# Side-chain replacements in a minibinder against a NifU N-terminal domain protein

The starting design was a 67-residue minibinder that sat against its target mainly through two helices. The target was a NIF system FeS cluster assembly NifU N-terminal domain-containing protein, of which the sequence shown may be a single domain.

Target sequence: MDDLYREYILDHYKHPRNFGELETRDAEFSDTNPLCGDELSVHLRLDGDRVSDVRFHGQGCAISQATASIISDELKGKTVAEIAGLGRRFVADELGIELSPTRLKCGLLSLKIVQGALLGTDEWPGGTPEADPRPEEVAHLKDEI

Starting design: MSASDRRFLREARIVIAFLRARRDRRVRRDDGGYFRRTESLLRKLLSFVRRKARERGLEAEIERLLQ

Predicted starting complex, target first:
């Protein structure tokens, strides 16, 4: 599993889906992750209250870029209300791992800017990244990743 | 076949096994554990497996595992 999963993540990093800009768009937002200097921007097109199209662009670590790529297809067709309810579990489930507190912002940046674009907020999804992962599991995963 | 191909097929079998277990099991105990495999992630991994299998000439092996 480790080799295949690493190849899967690298594929999203090297060949990001829905990467670029939308010439016509209804919402946009940009932000950074101060810990690793990731920069990410999003353009959204809406059909009523549903996201009809999405593009991400920017630069950053493999986790931030791959997460944006992975969630971009899942955002299409969701309502603003559904997206407002997404948080750390959504990102963890789509990425397939729980991230350390230090790397949690890398994984959440894409969702943060989508919520920023749609809701006008400037807050991390699910609140501050000190949310309580299971410390024992996090410690073991750091050695595995 | 190469050692790399054998490793690929072993890992692909694991992805397919998780997909089958998800169809047969409710997810009531997946409330925050690591390495949880959602249906969405597993479907994306399977799609990725099929693409890599095509590149490796291993489509027949993967389709047999999916039977």
């Amino acid at each position: 599993m480790d080799d295949l999963y690493r190849e899967y993540i690298l594929d999203h990093y090297k060949h990001p889906r829905n990467f670029g800009e939308l010439e016509t768009r209804d919402a946009e937002f940009s932000d950074t992750n101060p810990l690793c200097g990731d920069e990410l921007s999003v353009h959204l097109r809406l059909d009523g209250d549903r996201v009809s199209d999405v593009r991400f662009h920017g630069q950053g670590c493999a986790i931030s870029q791959a997460t944006a790529s992975i969630i971009s297809d899942e955002l299409k067709g969701k309502t603003v209300a559904e997206i407002a309810g997404l948080g750390r579990r959504f990102v963890a489930d789509e990425l397939g791992i729980e991230l350390s507190p230090t790397r949690l912002k890398c994984g959440l940046l894409s969702l943060k800017i989508v919520q920023g674009a749609l809701l006008g907020t400037d807050e991390w999804p699910g609140g501050t990244p000190e949310a309580d992962p299971r410390p024992e599991e996090v410690a073991h995963l750091k050695d595995e990743i | 076949m190469s050692a790399s191909d054998r490793r690929f097929l072993r890992e692909a079998r694991i992805v397919i096994a998780f997909l089958r277990a998800r169809r047969d099991r409710r997810v009531r105990r997946d409330d925050g554990g690591y390495f949880r495999r959602t249906e969405s992630l597993l479907r994306k991994l399977l799609s990725f497996v099929r693409r890599k299998a095509r590149e490796r000439g291993l489509e027949a092996e993967i389709e047999r595992l999916l039977q």

All structures were computed rather than measured, as was every verdict on whether binding rose, fell or held.

The binder's first helix covered the target's N-terminus. Phe8 lay against target Leu4, Ile14 and Val15 against target Met1, and Glu11 against both, while Arg7 formed a salt bridge with target Asp3. From the second helix, Leu41, Leu45, Phe48 and Val49 covered the target's Leu4 and Tyr8. Binder Lys44 paired with target Glu74 and Glu94, Arg51 with target Asp11, and Arg36 with target Asp93. Each round was compared with the parent sequence, meaning the best design up to that point.

## 1. Round E11L/R36F

As a result of E11L/R36F, predicted affinity decreased sharply, and the binder could not be placed reliably. In the parent sequence, binder Glu11 had hydrogen-bonded to the backbone of target Leu4, near the start of a helix, and Arg36 had paired with target Asp93. Neither new side chain can make such polar interactions, so either loss could have been responsible.

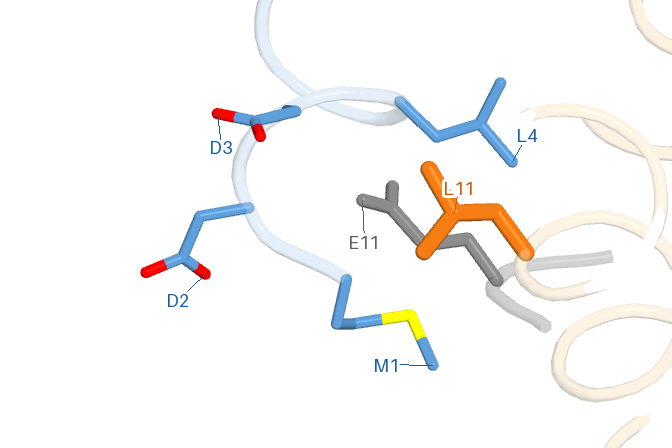
The E11L site beside target Met1, Asp2, Asp3 and Leu4, with the old side chain in gray, the new one in orange and target residues in blue. Here and below, any dashes link polar atoms that lie close in one sampled model; the text counts only contacts that most of the models share.

## 2. Round V15T

The V15T replacement reduced predicted affinity for the target. Binder Val15 had rested against target Met1, whereas threonine met target Leu4 in a shifted pose. Binder Glu11 and Ile14 both lost contact with Met1, and Glu11 no longer nestled against Leu4. Threonine resembles valine in shape, which suggested that its hydroxyl was unwelcome among these nonpolar groups.

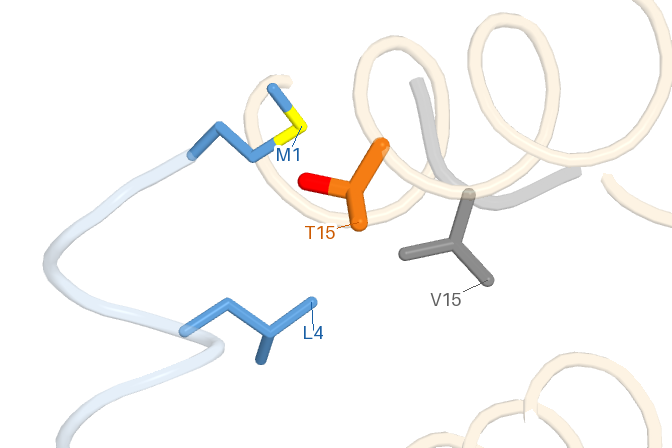
The V15T site with target Met1 and Leu4.

## 3. Round G32N/K44H

Under G32N/K44H, modelled binding was much worse, and no dependable complex emerged. Binder Gly32 had made no persistent target contact, but Lys44 had lain along target Tyr8, hydrogen-bonded to the Ile70 backbone and bridged Glu74 and Glu94. Histidine, shorter and mostly neutral, was probably a poor partner for these acids, although losing the glycine might also have strained the binder's second strand.

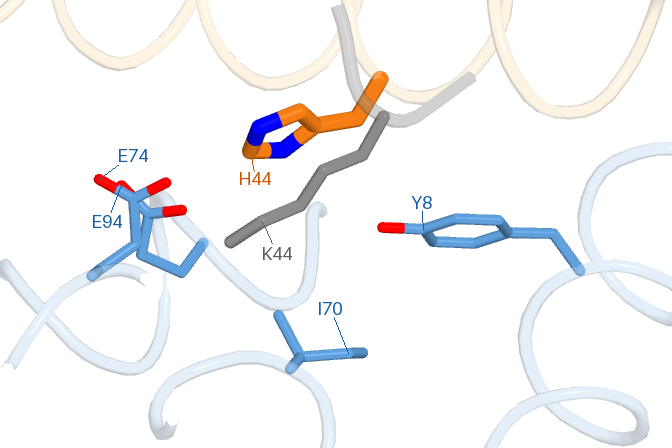
The K44H site with target Tyr8, Ile70, Glu74 and Glu94.

## 4. Round L45I/F48W

All told, the L45I/F48W variant was predicted to bind far more weakly, and its position on the target was uncertain. Binder Leu45 had contacted target Tyr8, and Phe48 had spanned target Leu4, Glu7, Tyr8 and Asp11. A β-branched isoleucine and a larger indole ring may have spoiled a close fit, though their effects could not be separated.

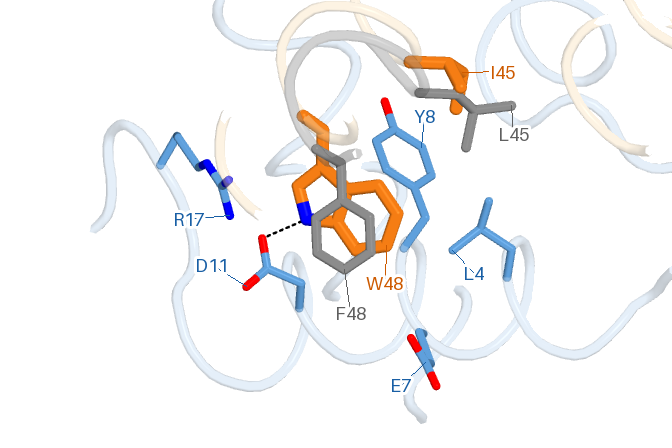
The F48W and L45I sites with target Leu4, Glu7, Tyr8, Asp11 and Arg17.

## 5. Round T38S

Due to T38S, the predicted interaction was reinforced, and the variant became the parent sequence. This binder loop residue lay against target Asp93 both before and after, so the contacts did not explain the gain. Serine keeps the hydroxyl while shedding a methyl group, which may have let the loop settle more comfortably.

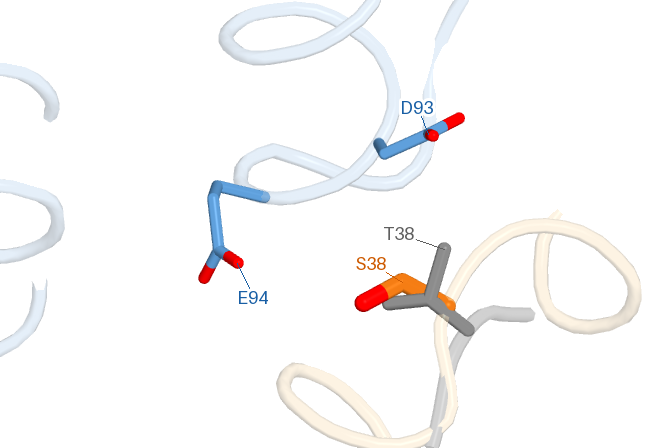
The T38S site with target Asp93 and Glu94.

## 6. Round A12E

With A12E swapped in, the design was predicted to be a much weaker binder and no longer docked convincingly. Binder Ala12, in the first helix, had only grazed target Leu4. Glutamate probably brought too much bulk and charge next to that nonpolar side chain, in an already acidic stretch of the target.

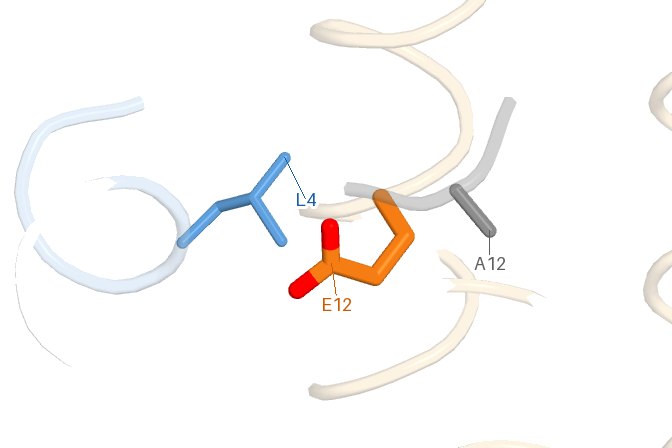
The A12E site with target Leu4.

## 7. Round F8L

As a result of F8L, computed affinity decreased. Binder Phe8 had pressed against target Leu4, but leucine kept no lasting contact with the target. Nearby, binder Arg7 lost its salt bridge to target Asp3, and Glu11 drew away from the same residue. The phenyl ring's reach seemed to help seat this end of the first helix.

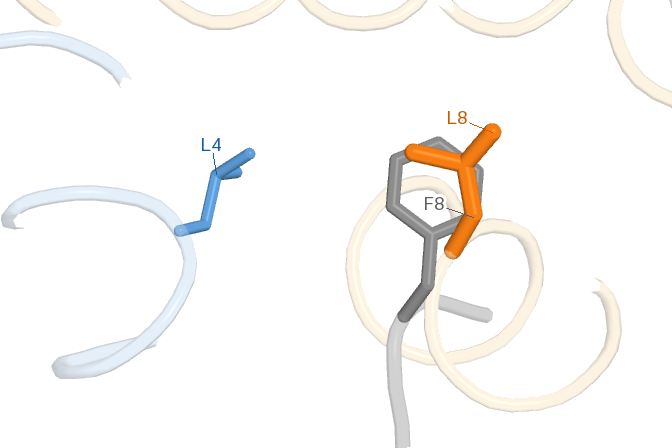
The F8L site with target Leu4.

## 8. Round V49A/L65M

The V49A/L65M pair enhanced predicted affinity and was carried forward alongside T38S. Binder residue 49 still contacted target Leu4 as alanine, while residue 65, in the third helix, stayed off the interface. Binder Arg37 and Leu45 gained contact with target Tyr5, whereas Glu11, Ile14 and Val15 released target Met1. The smaller alanine may have allowed the second helix to reseat, but an indirect contribution from the methionine could not be excluded.

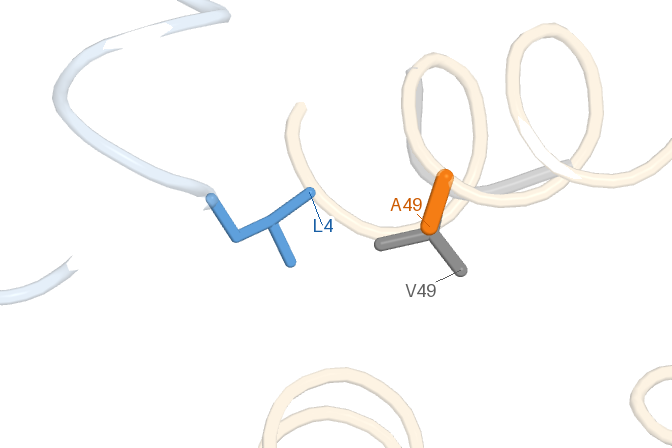
The V49A site with target Leu4.

## 9. Round K44D/R51K

Under K44D/R51K, predicted binding was far worse. Binder Asp44 still touched target Tyr8, but the salt bridges to target Glu74 and Glu94 were gone, and its negative charge now sat near Glu74. Binder Lys51 only brushed target Asp11, with which arginine had formed a salt bridge. Both replacements thus removed charge pairing, and together with round 3 the result suggested a need for a long, positive side chain at position 44.

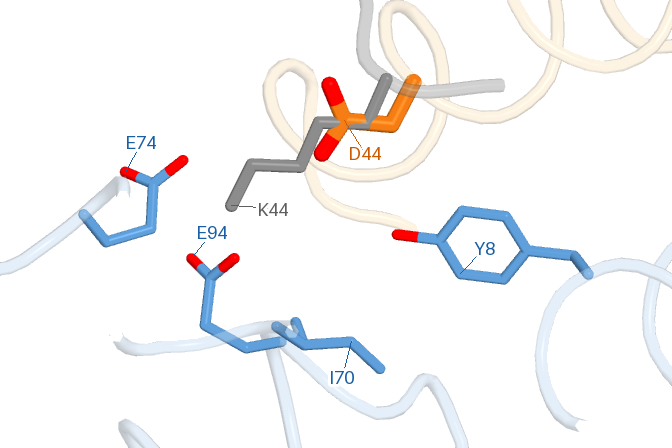
The K44D site with target Tyr8, Ile70, Glu74 and Glu94.

## 10. Round R37V/L45W

All told, the R37V/L45W variant was expected to bind much more weakly. Binder Val37 gave up the arginine's contact with target Tyr5 and only skimmed target Gly96, while Trp45 retained the leucine's contacts with target Tyr5 and Tyr8. Binder Arg29 reached target Glu98, but Ser38 lost its contact and hydrogen bond with the target at Asp93, and Ser40 its hydrogen bond to target Glu94. The bulky indole may have levered this region away.

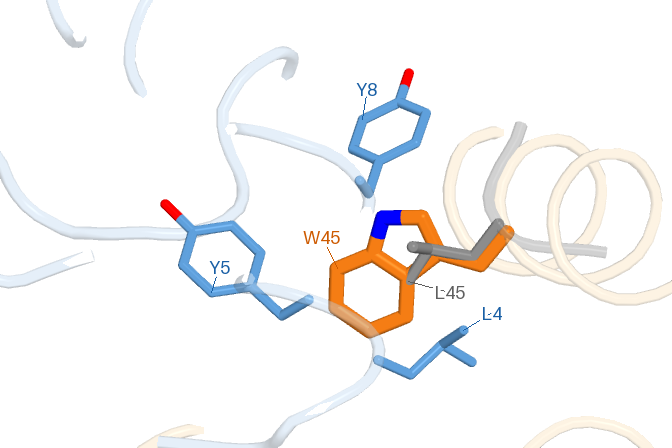
The L45W site with target Leu4, Tyr5 and Tyr8.

## 11. Round R25K/L45Y

Due to R25K/L45Y, the modelled interaction was severely undermined. Binder Lys25, in the first strand, failed to keep the arginine's salt bridge to target Asp2. Tyr45 still met target Tyr5 and Tyr8, yet binder Ser38 and Ser40 again lost their hydrogen bonds, while Arg29 and Asp30 engaged target Glu98. The similar rearrangement in round 10 pointed to a large ring at position 45 as a common cause, although neither round tested one alone.

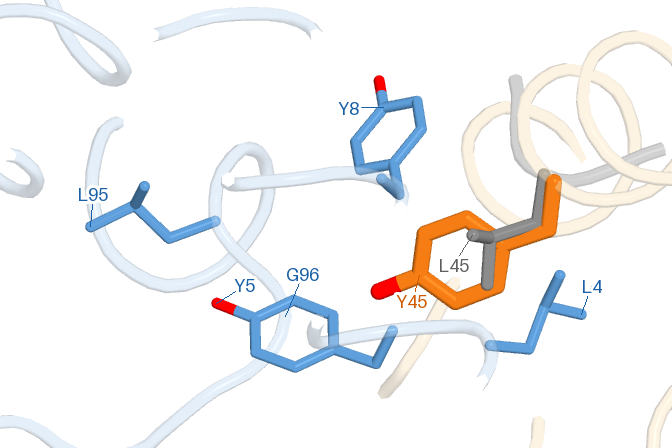
The L45Y site with target Leu4, Tyr5, Tyr8, Leu95 and Gly96.

## 12. Round L41N/F48A

With L41N/F48A swapped in, the design became a far weaker binder in the prediction, with no trustworthy placement. Binder Leu41 and Phe48 had both lain against target Tyr8, with Phe48 extending to target Leu4, Glu7 and Asp11. Making one polar and truncating the other presumably stripped much of the nonpolar surface from the center of the interface.

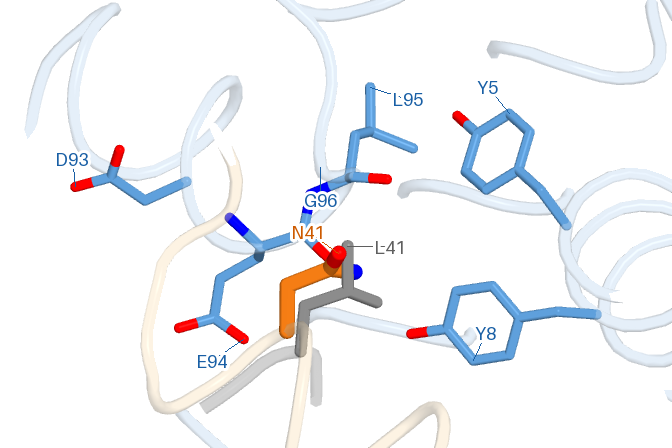
The L41N site with target Tyr5, Tyr8, Asp93, Glu94, Leu95 and Gly96.

## 13. Round F8Y

As a result of F8Y, predicted affinity fell. The binder's new tyrosine kept the contact with target Leu4, and binder Arg56 even gained a salt bridge to target Glu7, so the contacts did not account for the decline. The added hydroxyl may have been costly to bury. Taken with round 7, this suggested that the site favored a ring that was wholly nonpolar.

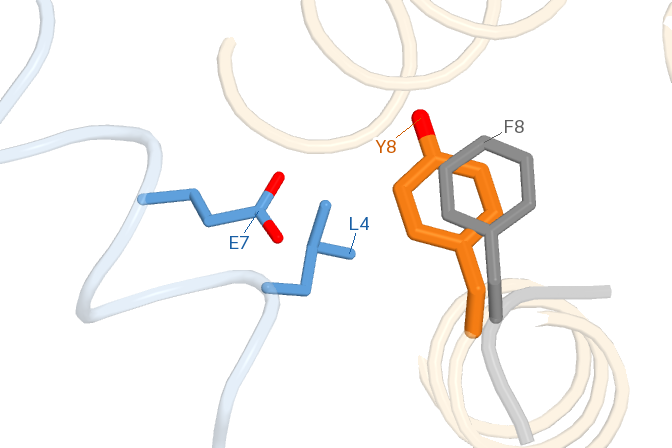
The F8Y site with target Leu4 and Glu7.

## 14. Round E11S/L41H

The E11S/L41H pair greatly reduced computed affinity and left the binding mode unresolved. Binder Glu11 had accepted hydrogen bonds from the backbone of target Asp3 and Leu4, which serine was probably too short to reproduce. Histidine at binder position 41, like asparagine earlier, replaced the leucine beside target Tyr8 with a polar group. Either change could have contributed.

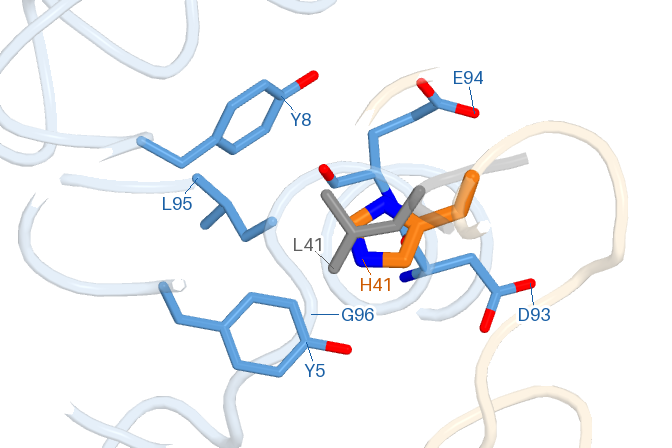
The L41H site with target Tyr5, Tyr8, Asp93, Glu94, Leu95 and Gly96.

## 15. Round F35W/K52I

Under F35W/K52I, predicted binding was essentially unaffected, and the parent sequence was retained. Binder Phe35 had contacted target Ile97 and Lys52 had lightly touched target Glu7, but neither new residue engaged the target consistently. Meanwhile, binder Glu11 and Ile14 regained target Met1, with Glu11 hydrogen-bonding to its backbone. These gains may have offset the losses.

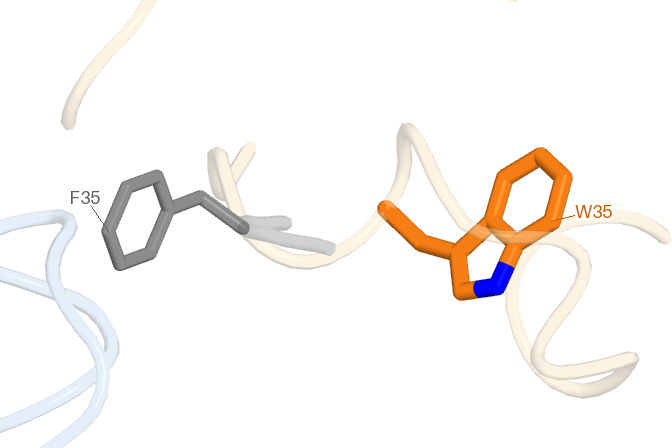
The F35W site, with the old binder laid onto the new pose and no target residue close enough to be drawn.

## 16. Round A17D/R37A

All told, the A17D/R37A variant was predicted to bind more strongly, and it became the parent sequence. Binder residue 17 had no regular target contact in either form, and Ala37 gave up the arginine's contact with target Tyr5. Binder Leu45 also left Tyr5, and Lys44 lay less closely against target Glu74, but Glu11, Ile14 and Val15 closed over target Met1 again. That recovered contact may have underlain the gain, which could not be assigned to either replacement alone.

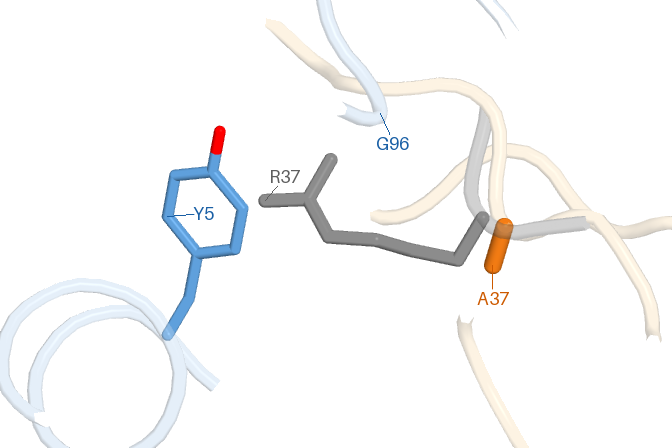
The R37A site with target Tyr5 and Gly96.

## 17. Round E11S/R29A

Due to E11S/R29A, the predicted interaction was weakened. Binder Glu11 had hydrogen-bonded to the backbone of target Met1, Asp3 and Leu4, and of these bonds serine kept only that to Met1. Binder Ala29 lost the arginine's contact with target Asp2, and Arg7 lay less closely against Asp3. Because E11S still permitted docking here, L41H probably contributed to the larger loss in round 14, although the parent sequences differed.

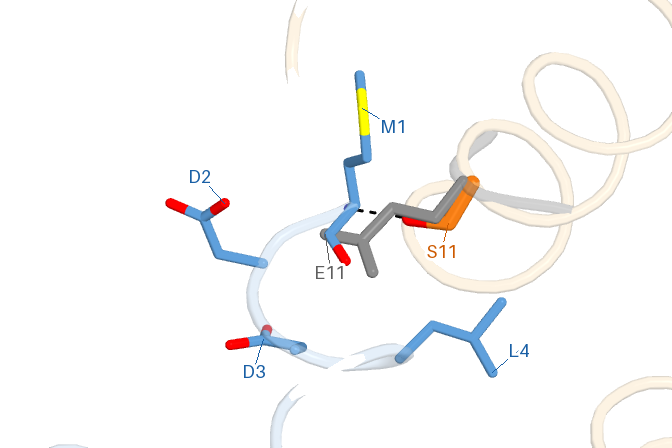
The E11S site with target Met1, Asp2, Asp3 and Leu4.

## The best design and what the target favored

The best design came from round 16 and carried A17D/R37A/T38S/V49A/L65M. It was predicted to bind far better than the starting design, with a confidently modelled interface.

Final design: MSASDRRFLREARIVIDFLRARRDRRVRRDDGGYFRASESLLRKLLSFARRKARERGLEAEIERMLQ

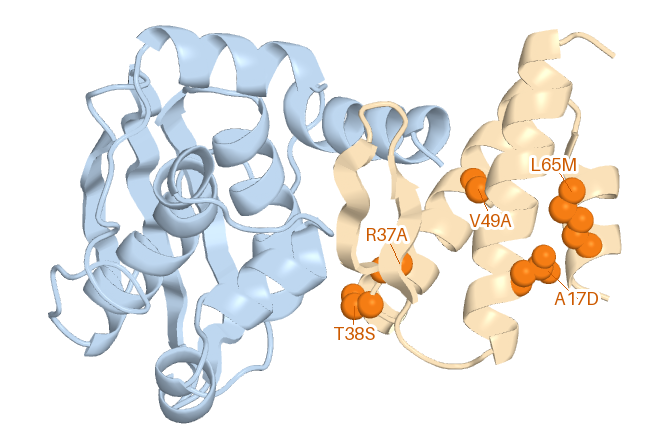
The whole final complex, with the target in pale blue, the binder in pale orange and the side chains that differ from the start as orange spheres.

The predictions favored a closely fitted nonpolar surface over target Met1, Leu4 and Tyr8. On the binder's first helix, this meant phenylalanine at position 8, a small residue at 12, and nonpolar Ile14 and Val15. On the second, it meant Leu41, Leu45 and Phe48, although these were only varied alongside other changes. Alanine was sufficient at position 49.

Around this core, the models favored positive side chains facing the target's acids: Lys44 toward Glu74 and Glu94, Arg51 toward Asp11, and Arg7 toward Asp3. Binder Glu11 was a notable exception. Despite the nearby charge of target Asp3, its carboxylate appeared to cap the exposed backbone at the start of the target's first helix, and every variant lacking it fared worse. Small hydroxyl side chains at binder positions 38 and 40 suited the backbone of target Asp93 and the side chain of Glu94.

The predictions argued against polar or charged groups at binder positions 12, 15 and 41, leucine or tyrosine at 8, large rings at 45, and loss of the positive charge at 44. The accepted replacements, by contrast, either trimmed side chains at the interface or lay away from the target, leaving the central anchors intact.